A surface that mixes charged and nonpolar groups poses a double problem: a binder has to cover the hydrophobic side chains while offering partners to the charges it strips of water. The site considered here, on a putative pre-16S rRNA nuclease from Actinomycetota, is such a surface, spread over loops, strands and helices.

Target sequence: MQRGRRLAFDFGDVRIGVAVCDPDGILASPLITLKTSDRNLLHSLQSLLSEYEPIAIYIGKPSNMDGSAGSAVDKAEGFRHLMATITDAPISFIDERMSTVSAARSMRESGVSAKDAKSRIDQAAAVAILEFALAIEKNQR

Starting binder, a 115-residue nanobody (VHH): QLQLVESGGGLVQAGGSMRLSCAASRNSGIFSMGWHRQAPGKQRELVAKIADDRTFYADSVKGRFTISRDNTKNTVYLQMNSLKVEDTAVYYCAADIFFSNRDYWGQGTQVTVSS

Structures and binding outcomes alike are predictions from modeled interfaces, not measurements. Residues are numbered sequentially along each chain rather than by an antibody scheme. Each trial applies script-chosen substitutions to the parent, the best design up to that point.

## Trial 1

The predicted change in binding for S32→V/F98→I is a decrease. In the parent, S32 of CDR1 only grazes target D22, while F98 of CDR3 rests against target L31. Both become β-branched aliphatic residues. The variant cannot be placed reliably on the target, so its contacts are unknown, and the starting design remains the parent.

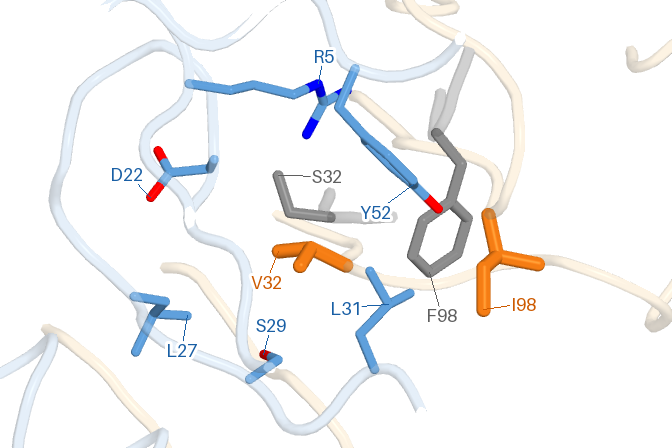
S32→V/F98→I near target D22, L31 and Y52, with old side chains in gray, new ones in orange and target residues in blue. Throughout, dashed lines are the polar contacts of just the one model drawn; the discussion ignores those that don't recur across predictions.

## Trial 2

I50→N/S100→R is predicted to disfavor binding to the target. I50 of CDR2 has only marginal contact with target L27, and S100 makes a backbone hydrogen bond to target R5. No dependable model of the new complex emerges. A long cationic side chain may be unwelcome so near a target arginine, although the polar residue at position 50 could also contribute.

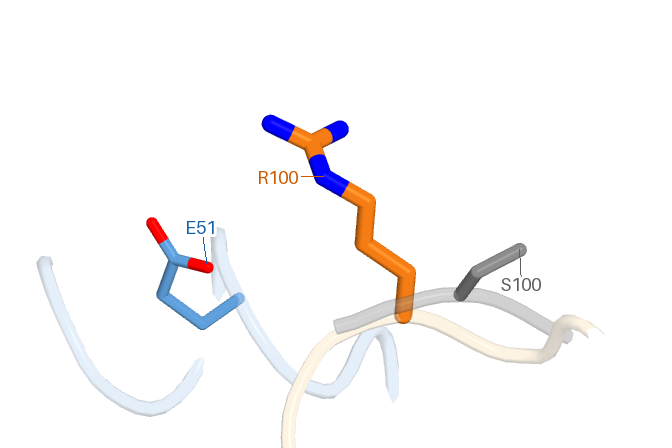
The binder substitution S100→R, shown with target E51.

## Trial 3

I97→E/N101→H gives what is expected to be a poorer binder than the parent. I97 forms a backbone hydrogen bond to target R5, and N101 lies at the fringe of target R3, R5, Y52 and E53. Glutamate could in principle keep a backbone bond, and the variant's placement is uncertain, so the contacts do not explain the decline.

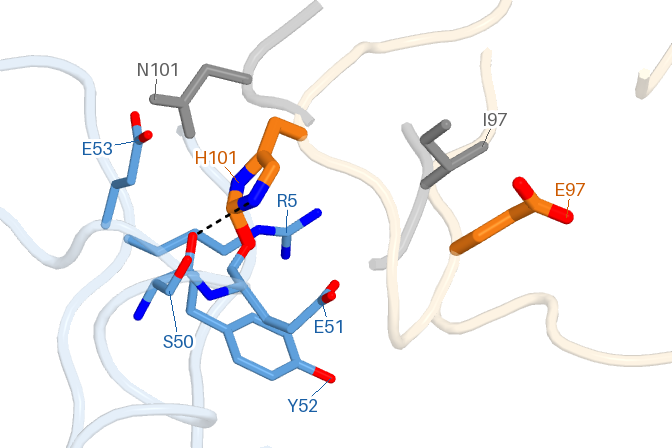
I97→E/N101→H beside target R5, E51, Y52 and E53.

## Trial 4

Computed binding after F31→D/I97→F is worse than that of the parent. The F31 ring in CDR1 covers target V20, C21, D22 and S29. Aspartate would remove that cover and bring a negative charge near target D22. This is a plausible cause, but the variant has no well-defined pose, and a ring at position 97 might also disturb the backbone bond to target R5.

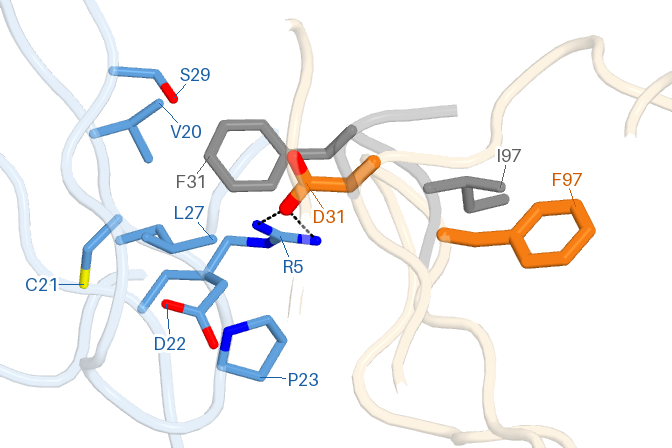
F31→D/I97→F with target R5, V20, C21, D22 and S29.

## Trial 5

For F31→L/A51→L, the modeled change in binding is a decrease. Leucine keeps position 31 nonpolar but lacks the flat face that phenylalanine presents to target V20 and C21. A51 already sits against target L27, where a larger side chain may not fit. With no reliable structure for the variant, a mismatch of shape at either position remains an inference.

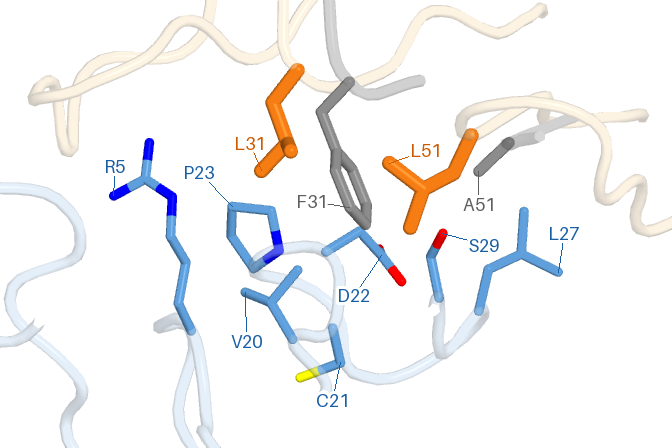
F31→L/A51→L alongside target V20, C21, D22, L27 and S29.

## Trial 6

R54→Y/F99→H is expected to work against binding. R54 of CDR2 forms a salt bridge with target E131 and a hydrogen bond to the backbone of target A28, while F99 leans on target E51 and Y52. The new contacts are unresolved, but tyrosine cannot supply the charge for that bridge, and histidine offers a smaller, more polar ring.

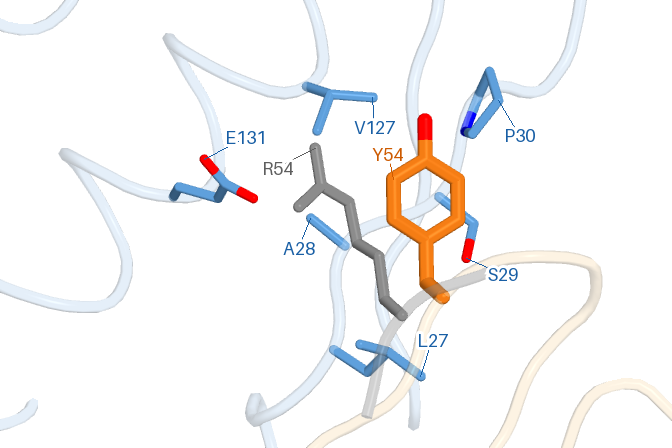
R54→Y with target A28, V127 and E131.

## Trial 7

With R54→V/F98→D, the nanobody is predicted to be a poorer binder than the parent. Valine has neither the reach nor the charge to pair with target E131, and aspartate puts a carboxylate where a ring met target L31. Either could account for the result, and modeling does not settle on a bound arrangement.

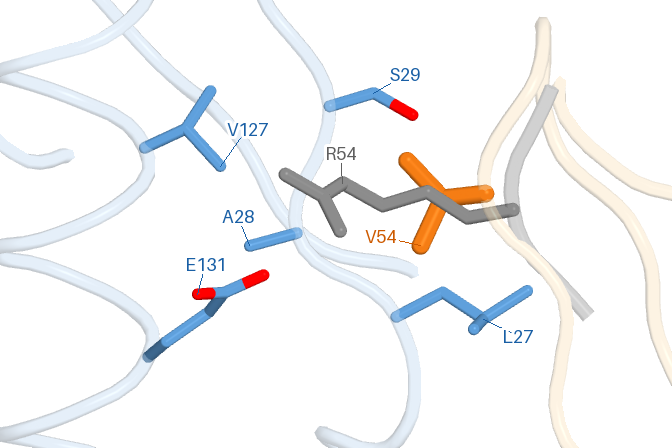
R54→V beside target L27, A28, S29, V127 and E131.

## Trial 8

Modeled binding after R54→V/F99→R falls below that of the parent. Position 54 again loses the group that engages target A28 and E131, and a flexible cation replaces the ring beside target E51 and Y52. No trustworthy pose results. The recurring decline suggests that R54 matters, although it has not been changed alone.

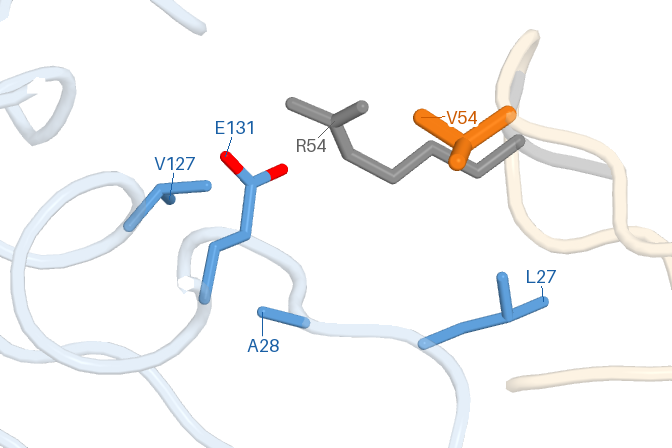
R54→V with target L27, A28, V127 and E131.

## Trial 9

The computed effect of I97→G/F99→P on binding is a decrease. Glycine loosens the backbone where it bonds to target R5, while proline restricts it, and removes an amide hydrogen, where F99 meets target E51 and Y52. An altered CDR3 conformation is a reasonable guess, though the bound geometry is undetermined. The starting design is still the parent.

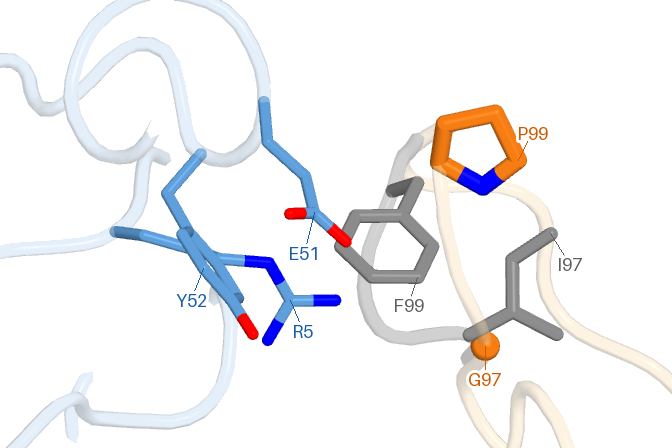
I97→G/F99→P near target R5, E51 and Y52.

## Trial 10

I50→Y/F99→G is predicted to favor binding strongly. Y50, like the isoleucine before it, only brushes target L27. G99 gives up the ring's packing against target E51 and Y52 and makes a backbone hydrogen bond to that tyrosine instead. Elsewhere, binder N101 gains a backbone-to-backbone hydrogen bond with target E51, and target D24 receives a hydrogen bond from binder H36 and packing from binder K49.

Removing the ring may let CDR3 bring its main chain closer to the target helix, although this trial does not separate the two substitutions. Both are carried forward in the new parent.

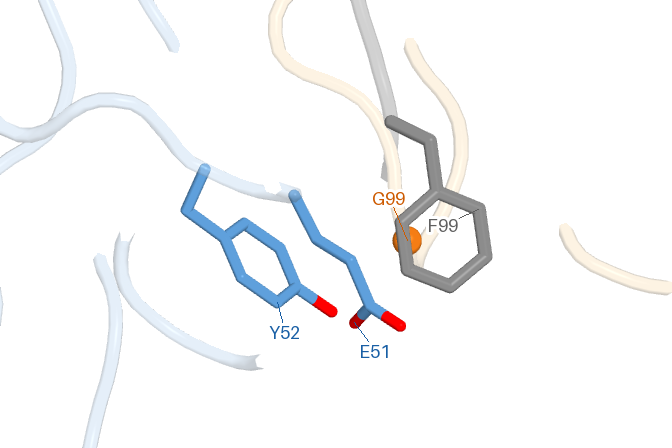
F99→G with target E51 and Y52.

## Trial 11

N101→K/D103→Y yields a binder expected to be far poorer than the parent. Besides its main-chain bond to target E51, N101 lies against target Y52 and E53 and hydrogen bonds to the latter. D103 forms a salt bridge with target R3 and contacts target P23. The variant cannot be positioned with confidence, but tyrosine forfeits the charge pair, and lysine may be too long for the niche that asparagine fills.

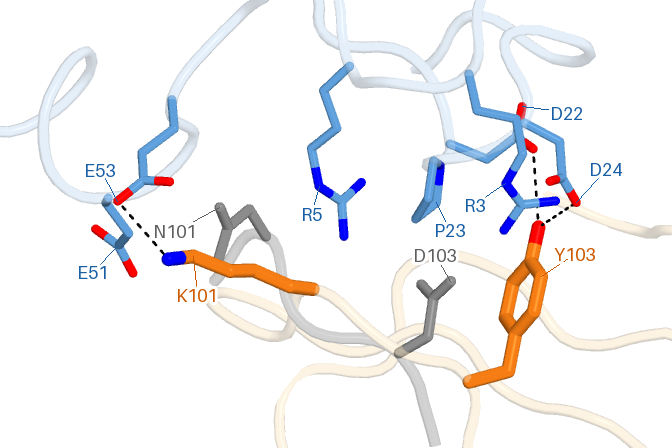
N101→K/D103→Y among target R3, P23, E51 and E53.

## Trial 12

Predicted binding after F31→L/R54→W is much worse than that of the parent. The pair removes both the ring over target V20, C21, D22 and S29 and the guanidinium that engages target A28 and E131. No credible complex is obtained. The bulk of tryptophan probably cannot stand in for a charge, and leucine again accompanies a decline at position 31.

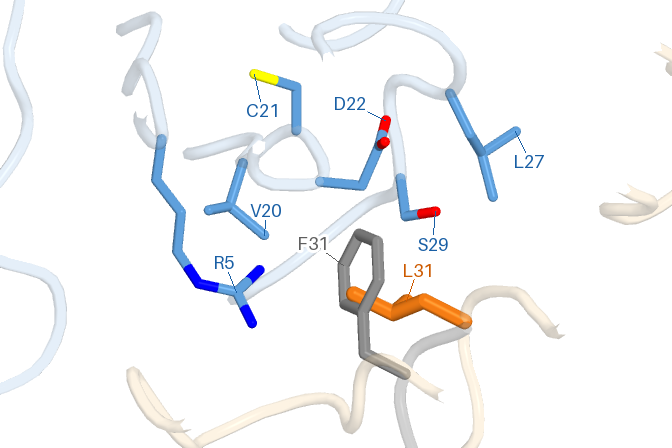
F31→L near target V20, C21, D22 and S29.

## Trial 13

The expected change in binding for D96→Y/G99→S is a large decrease. D96 nestles against target R5 and P23 and forms a salt bridge with the arginine, which tyrosine cannot do. Serine might also hinder the conformation that lets G99 make its backbone bond to target Y52. Neither explanation can be checked without a reliable pose.

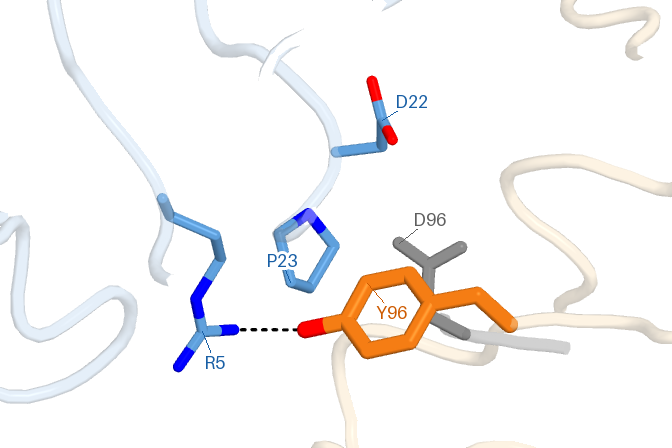
D96→Y with target R5, D22 and P23.

## Trial 14

F56→V/D96→M is computed to disfavor binding sharply. Valine shortens the side chain that covers target I26, and methionine leaves target R5 without its acidic partner. The bound arrangement is again unclear. Two different neutral replacements for D96 now accompany large losses, consistent with a need for its charge, though each comes with another substitution.

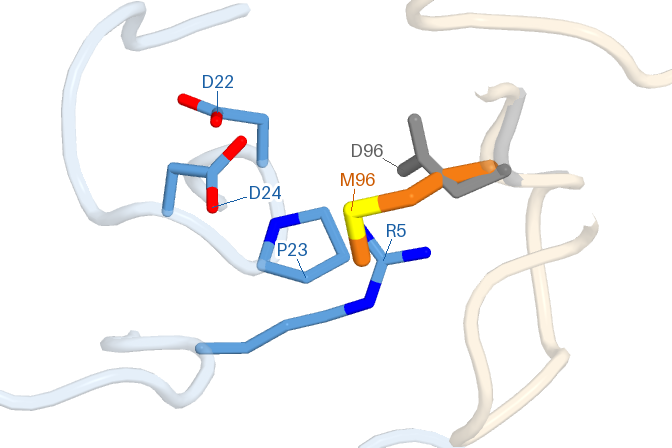
D96→M, with the variant laid onto the parent's pose, beside target R5, D22, P23 and D24.

## Trial 15

F56→Y/F98→I gives what is predicted to be a better binder than the parent. Y56 keeps the aromatic contact with target I26 and extends it to target L27. Position 98 changes partners, leaving target L31 for target E51 and Y52, the surface that F99 once covered. Binder N101 also gains a backbone hydrogen bond to target R3.

In exchange, target D24 loses the H36 hydrogen bond and the K49 packing, and now has the like charge of binder D103 nearby. The G99 bond to target Y52 also disappears. The new contacts appear to outweigh these costs, and both substitutions are carried forward. F98→I was part of a losing pair in trial 1, so its effect may depend on the accompanying residues.

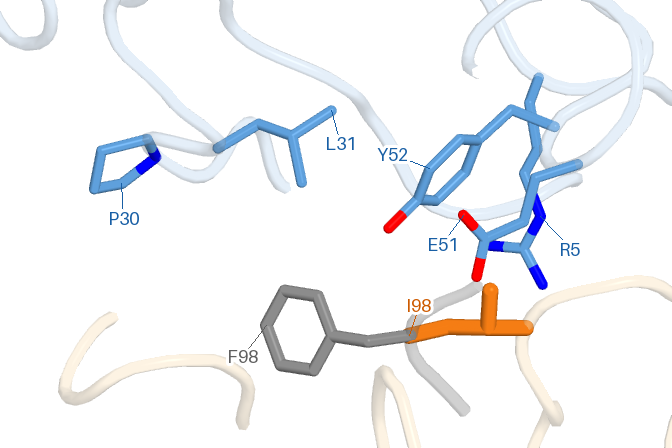
F98→I with target L31, E51 and Y52.

## Trial 16

Modeled binding after Y50→I/R102→E is better than that of the parent. Before and after, position 50 scarcely reaches target L27 and position 102 scarcely reaches target R3. The one added contact lies elsewhere, between binder R54 and target V127. An acid near target R3 may improve longer-range electrostatics, but the direct contacts of the substituted residues do not explain the gain. This variant becomes the parent, and the return to isoleucine shows that Y50 is dispensable in this background.

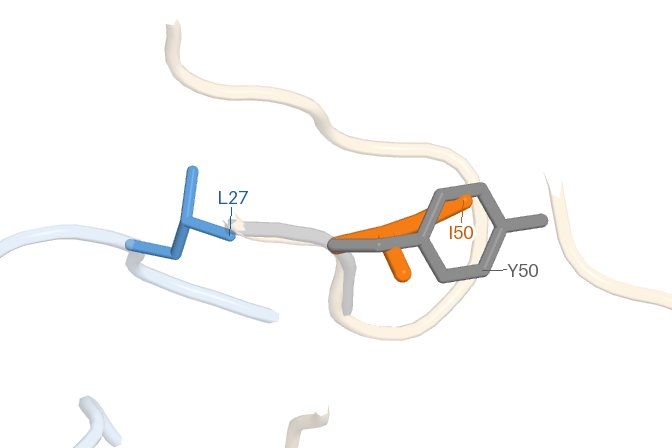
Y50→I beside target L27.

## Trial 17

For K49→I/I98→S, the predicted change in binding is a large decrease. K49 suits the mixed surface, with its amine forming salt bridges to target D22 and D24 while the side chain lies along target I26 and L27. Isoleucine could provide only the nonpolar part, and serine offers little to replace I98 against target E51 and Y52. The variant has no dependable pose, and the parent is kept.

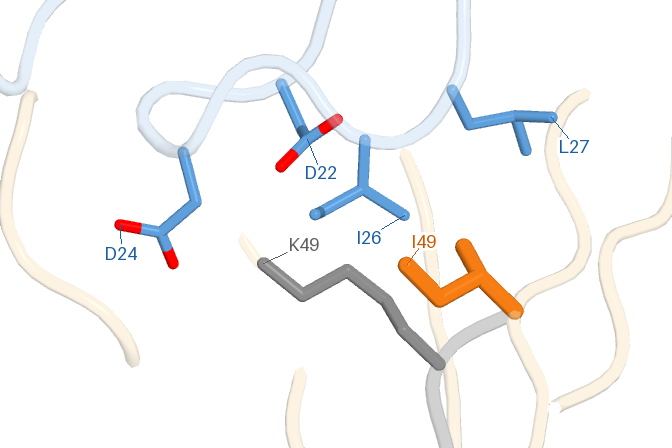
K49→I with target D22, D24, I26 and L27.

## What the predictions favor

The best design overall is that of trial 16, which is predicted to bind far better than the start and has a confidently modeled interface. Its net changes are F56→Y/F98→I/F99→G/R102→E.

Final sequence: QLQLVESGGGLVQAGGSMRLSCAASRNSGIFSMGWHRQAPGKQRELVAKIADDRTYYADSVKGRFTISRDNTKNTVYLQMNSLKVEDTAVYYCAADIIGSNEDYWGQGTQVTVSS

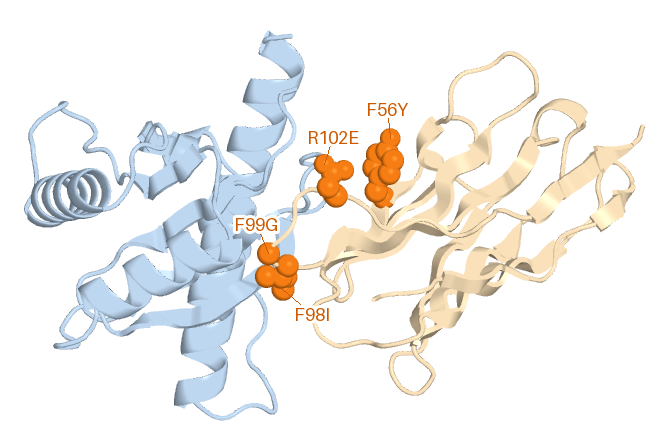
The whole final complex, with the target in pale blue, the binder in pale orange and side chains that differ from the start as orange spheres.

The predictions favor a binder that answers the target's charges: K49 for target D22 and D24, R54 for target E131, D96 for target R5 and D103 for target R3. Between these, they favor fitted packing, with F31 over target V20 and C21, a small A51 and an aromatic Y56 against target L27, and both Y56 and framework L46 on target I26. In CDR3, the preferred combination is an aliphatic I98 against target E51 and Y52 followed by glycine at 99, while I97, S100 and N101 make backbone hydrogen bonds to the target's arginines.

The models argue against neutralizing the salt-bridging residues, removing the rings at 31 or 56, enlarging position 51, or making position 98 polar. Because every trial changes two residues, these preferences are inferred from the series as a whole.